Scientist: The target is bacterial SsrA-binding protein: MSKNRKALHDYTVDETVEAGIMLAGSEVKSIRAGRVQLKDAYAMIDDRGECFLHQLHVTEYPNATHFQHAPLRTRKLLLHKEELERLARKVSEKGYTLIPLELYLKNRRIKVKLGLCRGKREYDKRETIKARDEDRDRRRGES

The starting nanobody, numbered sequentially, is: QVQLVESGGGLVQPGRSLRLSCAASGYTISDNLLAWYRQAPGKQRELVAHIHHNGSTNYADSVKGRFTISRDNGKNTVYLQMNSLKPEDTAVYYCNVGPGLYWGQGTQVTVSS

Structure prediction before any mutation:
């Protein structure tokens, strides 16, 4: 099980959906060993209505003799047609992005918890306030 | 307040080069996926290039070998070097910080004789 902690910090999650993921055997082994990074991964729905996961890093599996996967290859996500159509409409709205929040095992298969996400406004406020306070402190401190 | 300011667009002849820049303020971009997207009139926005926080790059097939994405974390800036430009590259180019987290307002690139 792997969680996208950066995404939970940076984004507001409006809803989630469970997706299957098409993986090579070497990728399944790596993910079960925890050799996967969700940071900066995202999903897109193409104009054919199919969903793909981009920038998921799955570390190469040691001792693979015949096939090795490219760590950052694009992978197909499996969702119900109605879910794909609904999510496609939502992501066409400004500010929404599909983010993989978690990888987990269900009935011995790897699943993706996919989130419909927006950036957090409160994080932006904190950075702005911090920069303003630093500028004010500099001016006062130079007397 | 987070701002992304694109620059470097313009009108150029086919075969020429442009370098796009996107400078971020109010947010430190060093730990993020950075991307350039483009949108031609009447078409959907499409990915041009990513650069991962670890430095790994990825390109759309239509631009491989011609475009180079790079980052300068010290200047809080992402770049797109566009060589051997074609009329098909005509679009508004947008920078993106994080997957969909922050967007620039866009810079026009027009490739025409």
């Amino acid at each position: 099980m792997s969680k996208n902690r950066k995404a939970l910090h940076d984004y507001t999650v409006d809803e989630t959906v469970e997706a299957g993921i098409m993986l090579a055997g070497s990728e399944v082994k790596s993910i079960r060993a925890g050799r996967v990074q969700l940071k900066d991964a995202y999903a897109m729905i193409d104009d054919r209505g199919e969903c793909f996961l981009h920038q998921l890093h799955v570390t190469e599996y040691p001792n693979a003799t015949h096939f090795q996967h490219a760590p950052l290859r694009t992978r197909k996500l499996l969702l119900h047609k109605e879910e794909l159509e609904r999510l496609a409409r939502k992501v066409s709205e400004k500010g929404y992005t599909l983010i993989p929040l978690e990888l987990y095992l269900k009935n011995r298969r790897i699943k993706v918890k996919l989130g419909l996400c927006r950036g957090k406004r409160e994080y932006d406020k904190r950075e702005t306030i911090k920069a303003r306070d630093e500028d004010r402190d500099r001016r006062r401190g130079e007397s | 307040q987070v701002q992304l300011v694109e620059s470097g667009g313009g009108l150029v002849q086919p075969g020429r080069s442009l370098r796009l820049s996107c400078a971020a303020s109010g947010y430190t971009i060093s730990d993020n996926l950075l991307a350039w997207y483009r949108q031609a009139p009447g078409k959907q926005r499409e990915l041009v290039a990513h650069i991962h926080h670890n430095g790994s790059t990825n390109y759309a097939d239509s631009v491989k070998g011609r475009f180079t994405i790079s980052r300068d974390n010290g200047k809080n800036t992402v770049y797109l070097q566009m060589n051997s430009l074609k009329p098909e590259d005509t679009a508004v180019y947008y920078c993106n910080v994080g997957p969909g987290l922050y967007w620039g307002q866009g810079t026009q690139v027009t490739v025409s004789s």

Colleague: All structures and outcomes here come from model predictions rather than experiments.

Scientist: What does Asp31Thr in CDR1 do?

Colleague: It is predicted to be strongly deleterious. The parent's Asp31 forms a salt bridge with target Lys39, and the mutant cannot be placed reliably. Threonine is uncharged, so losing that pairing is the likely cause. The starting design remains the parent.

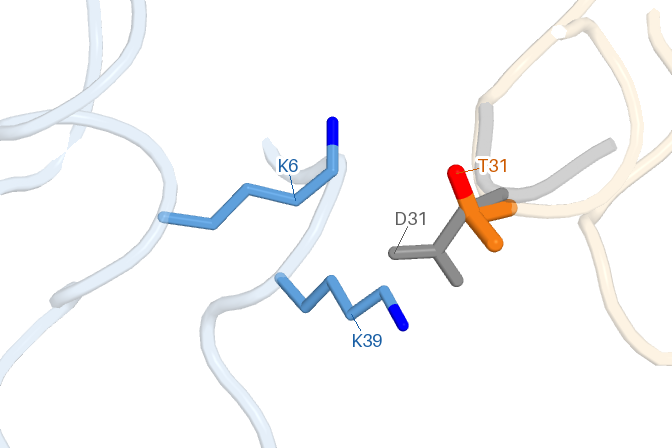
Asp31Thr overlaid on the parent's pose near target Lys6 and Lys39, with the old side chain gray, the new one orange and target residues blue. These views use one predicted model apiece and draw its polar contacts as dashes; only those that persist from model to model count as bonds in the text.

Scientist: How about Asn32Asp in CDR1 with Gly98Gln in CDR3?

Colleague: Predicted affinity decreases sharply. In the parent, Asn32 grazes target Lys6 and Asp40, and Gly98 grazes target Tyr11. The mutant has no dependable binding mode. The new acid might repel Asp40, or glutamine might crowd the loop, but the effects cannot be separated. Neither is kept.

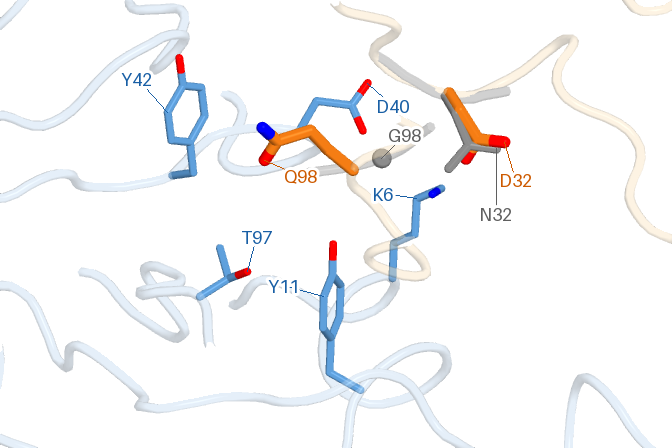
Asn32Asp and Gly98Gln overlaid on the parent's pose, with target Lys6, Tyr11 and Asp40.

Scientist: And Leu33Phe in CDR1 with Ser56Tyr in CDR2?

Colleague: The pair is predicted to impair binding. Phe33 keeps leucine's backbone hydrogen bond to target Asp40 and its packing against Asp40 and Tyr42, but loses Gln55. Tyr56 rests against target Leu72, which serine only brushed. Binder His52 gains contact with Gln55, but His50 loses Tyr42, and Asp31 trades its Lys39 salt bridge for a backbone hydrogen bond. Those losses may outweigh the gains, and the parent stays.

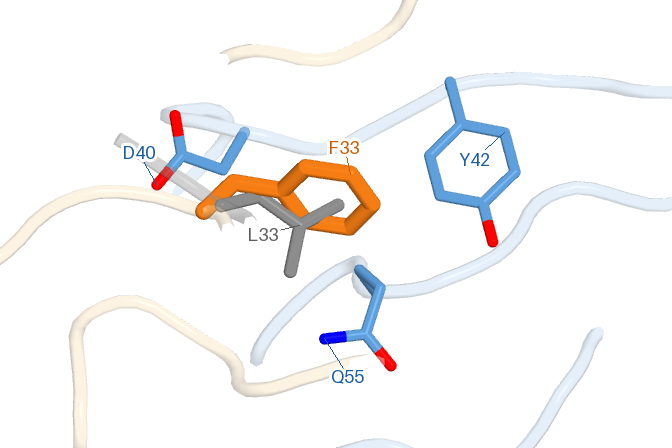
Leu33Phe beside target Asp40, Tyr42 and Gln55.

Scientist: What about Leu33Arg?

Colleague: This is predicted to impair binding severely, so it is dropped. No trustworthy complex emerges. Leucine nestles among target Asp40, Tyr42 and Gln55, and a long, charged side chain probably fits poorly there, even with an acid nearby.

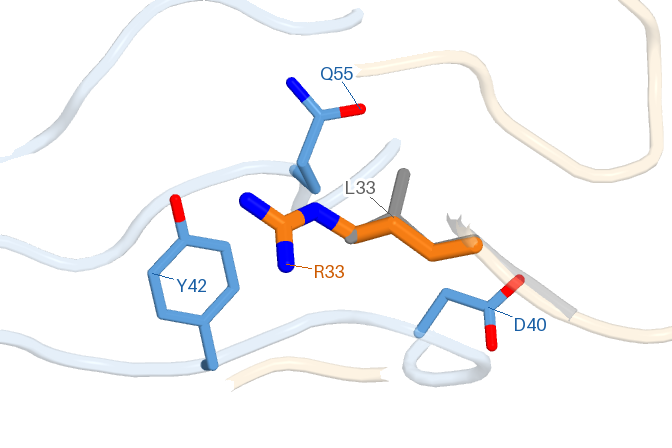
Leu33Arg overlaid on the parent's pose, with target Asp40, Tyr42 and Gln55.

Scientist: How does Gly26Leu in CDR1 fare with Tyr102Trp in CDR3?

Colleague: Predicted affinity decreases, and both are discarded. Position 26 makes no lasting target contact either way. Trp102 reaches target Lys125, whereas tyrosine had no consistent partner, but binder His50 loses its hydrogen bond to target Gln55. That may be a poor exchange.

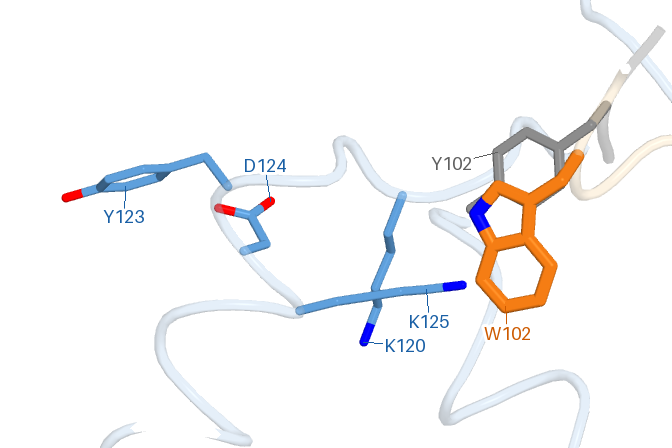
Tyr102Trp near target Lys120, Tyr123, Asp124 and Lys125.

Scientist: And Tyr102Trp alone?

Colleague: It is predicted to be deleterious too, so the parent is unchanged. The indole now lies against target Arg121, and binder Asp31 adds a backbone hydrogen bond to target Lys39. These gains don't explain the result, but tryptophan is unfavorable even without Gly26Leu.

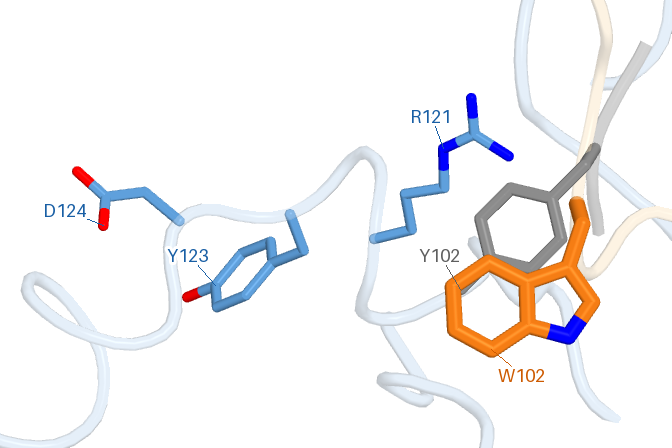
Tyr102Trp near target Arg121, Tyr123 and Asp124.

Scientist: What happens with Gly100Val in CDR3?

Colleague: Predicted affinity decreases steeply, and the mutation is set aside. Gly100 only skims target Thr97, and with valine the binder's placement becomes uncertain. Valine branches right next to the backbone, which may restrict the shape this loop needs.

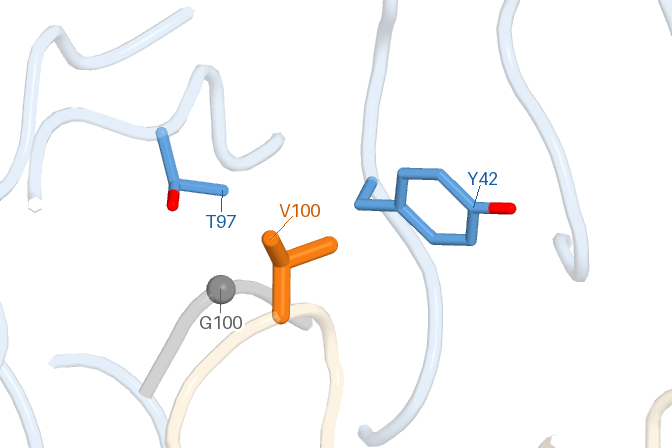
Gly100Val beside target Tyr42 and Thr97.

Scientist: What does Asn32His do?

Colleague: It is predicted to be highly deleterious and isn't retained. Asparagine's light contact with target Lys6 and Asp40 gives way to no reliable arrangement at all. Perhaps the ring is too bulky here, or disturbs the shape of CDR1.

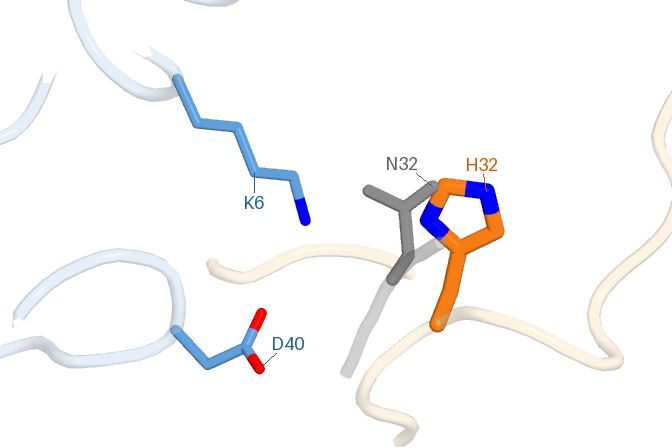
Asn32His beside target Lys6 and Asp40.

Scientist: How about Asp31Glu with Gly100Trp?

Colleague: Together they are predicted to improve binding, and this mutant becomes the parent. Glu31 preserves the salt bridge to target Lys39, and its longer chain also lies against Lys6 and Lys39. Trp100 reaches target Met44, which glycine could not. The binder shifts, its Tyr27 gaining packing and a hydrogen bond with target Asp10, and its His52 a hydrogen bond to Asp40. Neither mutation can take the credit alone, but position 100 evidently has room for a large side chain.

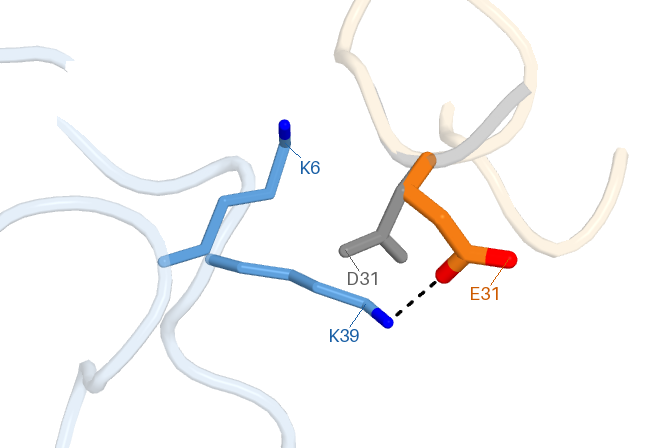
Asp31Glu near target Lys6 and Lys39, with the earlier binder overlaid on the new pose.

Scientist: What about Ser56Lys with Tyr102Phe?

Colleague: The combination is predicted to impair binding greatly, with no credible docked structure, and is left behind. In this parent, Ser56 brushes target His57 and Leu72, while Tyr102 leans on target Arg121. A charge beside Leu72 or the missing hydroxyl could be responsible; the pair doesn't tell us which.

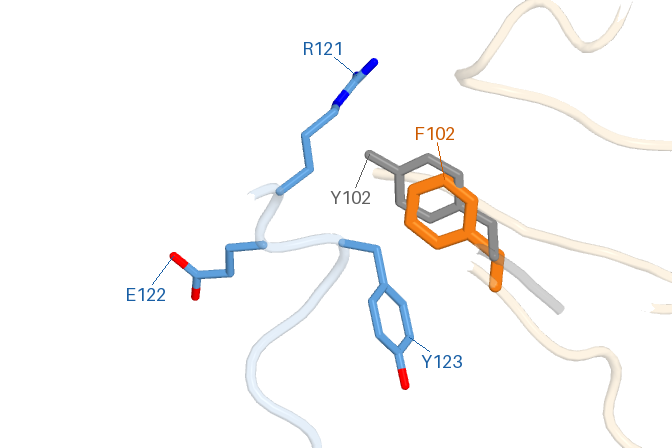
Tyr102Phe near target Arg121, Glu122 and Tyr123.

Scientist: And Trp100Tyr?

Colleague: Predicted affinity increases, making this the new parent. Tryptophan sat against target Met44, whereas tyrosine settles against target Tyr42 and Thr97. The smaller aromatic ring seems to fit this strand surface better, beside the Tyr42 that binder Leu33, His50 and Pro99 already engage.

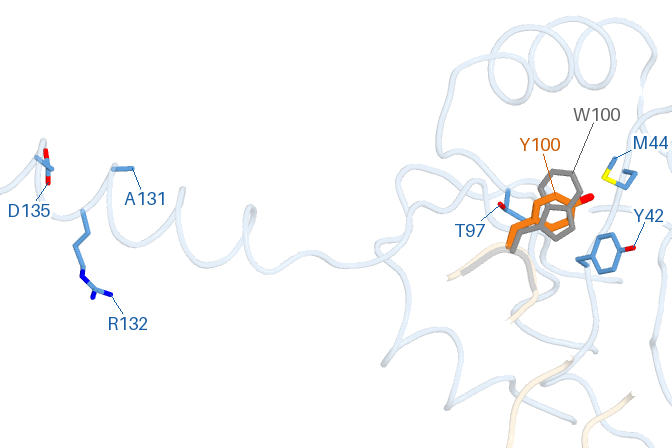
Trp100Tyr with target Tyr42, Met44 and Thr97.

Scientist: What does Ser56Thr do?

Colleague: It is predicted to be neutral, so the parent keeps serine. Threonine's extra methyl group turns a glancing touch on target Leu72 into real packing, but that apparently adds little.

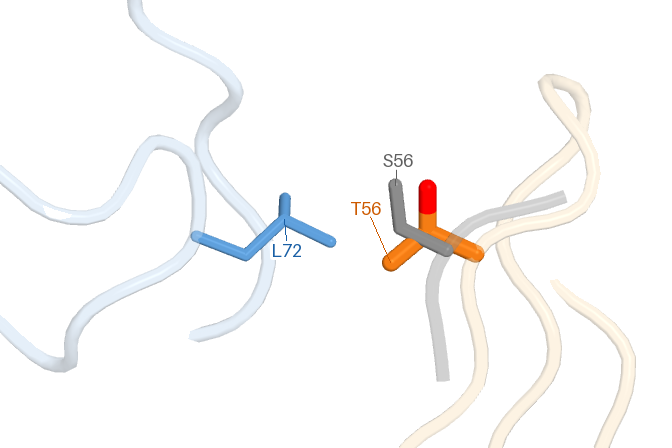
Ser56Thr beside target Leu72.

Scientist: How does Asn54Ala in CDR2 fare with Pro99Tyr in CDR3?

Colleague: Predicted affinity decreases drastically, and neither carries forward. Asn54 hydrogen-bonds to target His57. Pro99 fits against target Asp40, Tyr42 and Ile99, with a backbone hydrogen bond to Tyr11. The mutant finds no convincing position. Alanine removes a polar group and tyrosine replaces a compact, rigid ring, so either could be at fault.

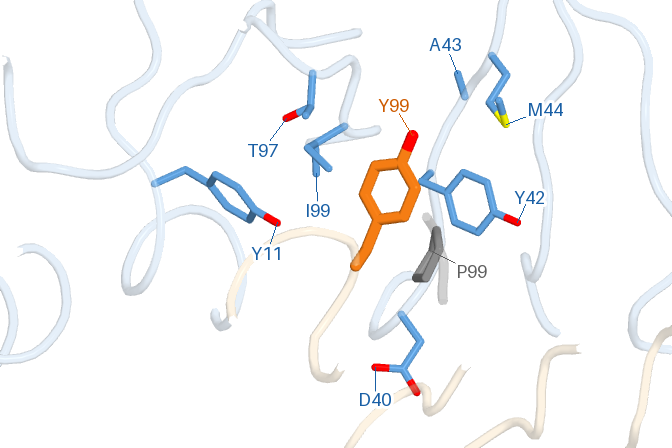
Pro99Tyr among target Tyr11, Asp40, Tyr42 and Ile99.

Scientist: And Pro99Leu with Leu101Trp, both in CDR3?

Colleague: They are predicted to be strongly deleterious, so the parent stands. Leu101 normally lies against target Asp10 and Tyr11, next to Pro99's contacts, but the mutant's placement is unresolved. Lost proline rigidity or added bulk could unsettle the loop. Both Pro99 replacements come with a second mutation, so its own importance remains an inference.

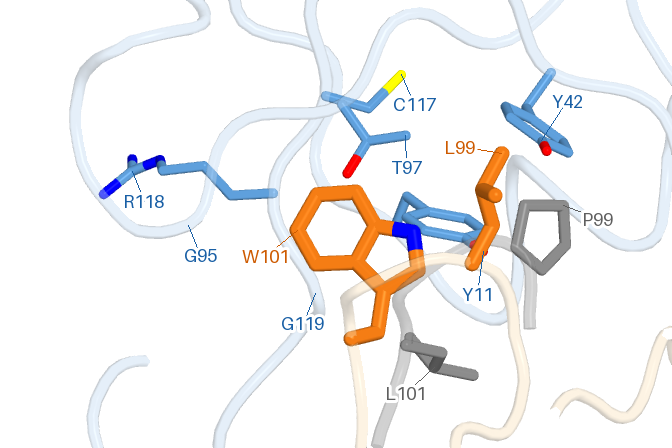
Pro99Leu and Leu101Trp overlaid on the parent's pose, with target Tyr11, Tyr42 and Thr97.

Scientist: What about His53Phe in CDR2?

Colleague: It is predicted to impair binding heavily and is not adopted. His53 hydrogen-bonds to target Gln37 and Asp40 and lies against both, as well as Lys39. Phe53 holds no stable contact. The binder moves, losing its Tyr27 packing with target Asp10, its Asn32 bond to Lys6 and its His52 bond to Asp40. This polar patch probably needs histidine's ring nitrogens, which phenylalanine lacks.

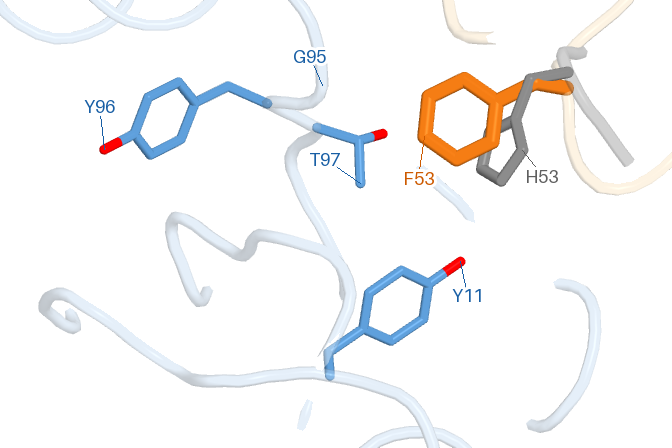
His53Phe with target Tyr11, Gly95, Tyr96 and Thr97, the earlier binder overlaid on the new pose.

Scientist: Which design comes out best overall?

Colleague: The one carrying Asp31Glu and Gly100Tyr, with a confidently modelled interface and far better predicted binding than the start: QVQLVESGGGLVQPGRSLRLSCAASGYTISENLLAWYRQAPGKQRELVAHIHHNGSTNYADSVKGRFTISRDNGKNTVYLQMNSLKPEDTAVYYCNVGPYLYWGQGTQVTVSS

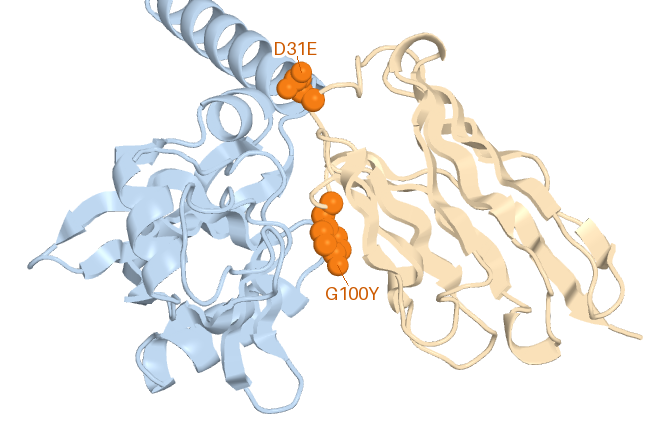
The final complex, with the target pale blue, the binder pale orange and side chains that differ from the start as orange spheres.

Scientist: So what does this target want from a binder?

Colleague: The predictions favor close packing around target Tyr42, bordered by polar contacts. Binder Leu33, His50, Pro99 and Tyr100 surround that ring, His50 hydrogen-bonds to it and to Gln55, and Leu101 covers target Tyr11. Position 100 suits an aromatic side chain, tyrosine above tryptophan.

On the polar side, they favor an acid at binder position 31 for target Lys39, and hydrogen-bonding side chains elsewhere: Tyr27 and Asn32 for the target helix bearing Lys6 and Asp10, His52 and His53 for Asp40, and Asn54 for His57.

They disfavor threonine at 31, histidine at 32, arginine at 33, phenylalanine at 53, valine at 100 and tryptophan at 102, and suggest caution about replacing Pro99. Extra contact from positions 56 or 102 brings no predicted gain in these mutants.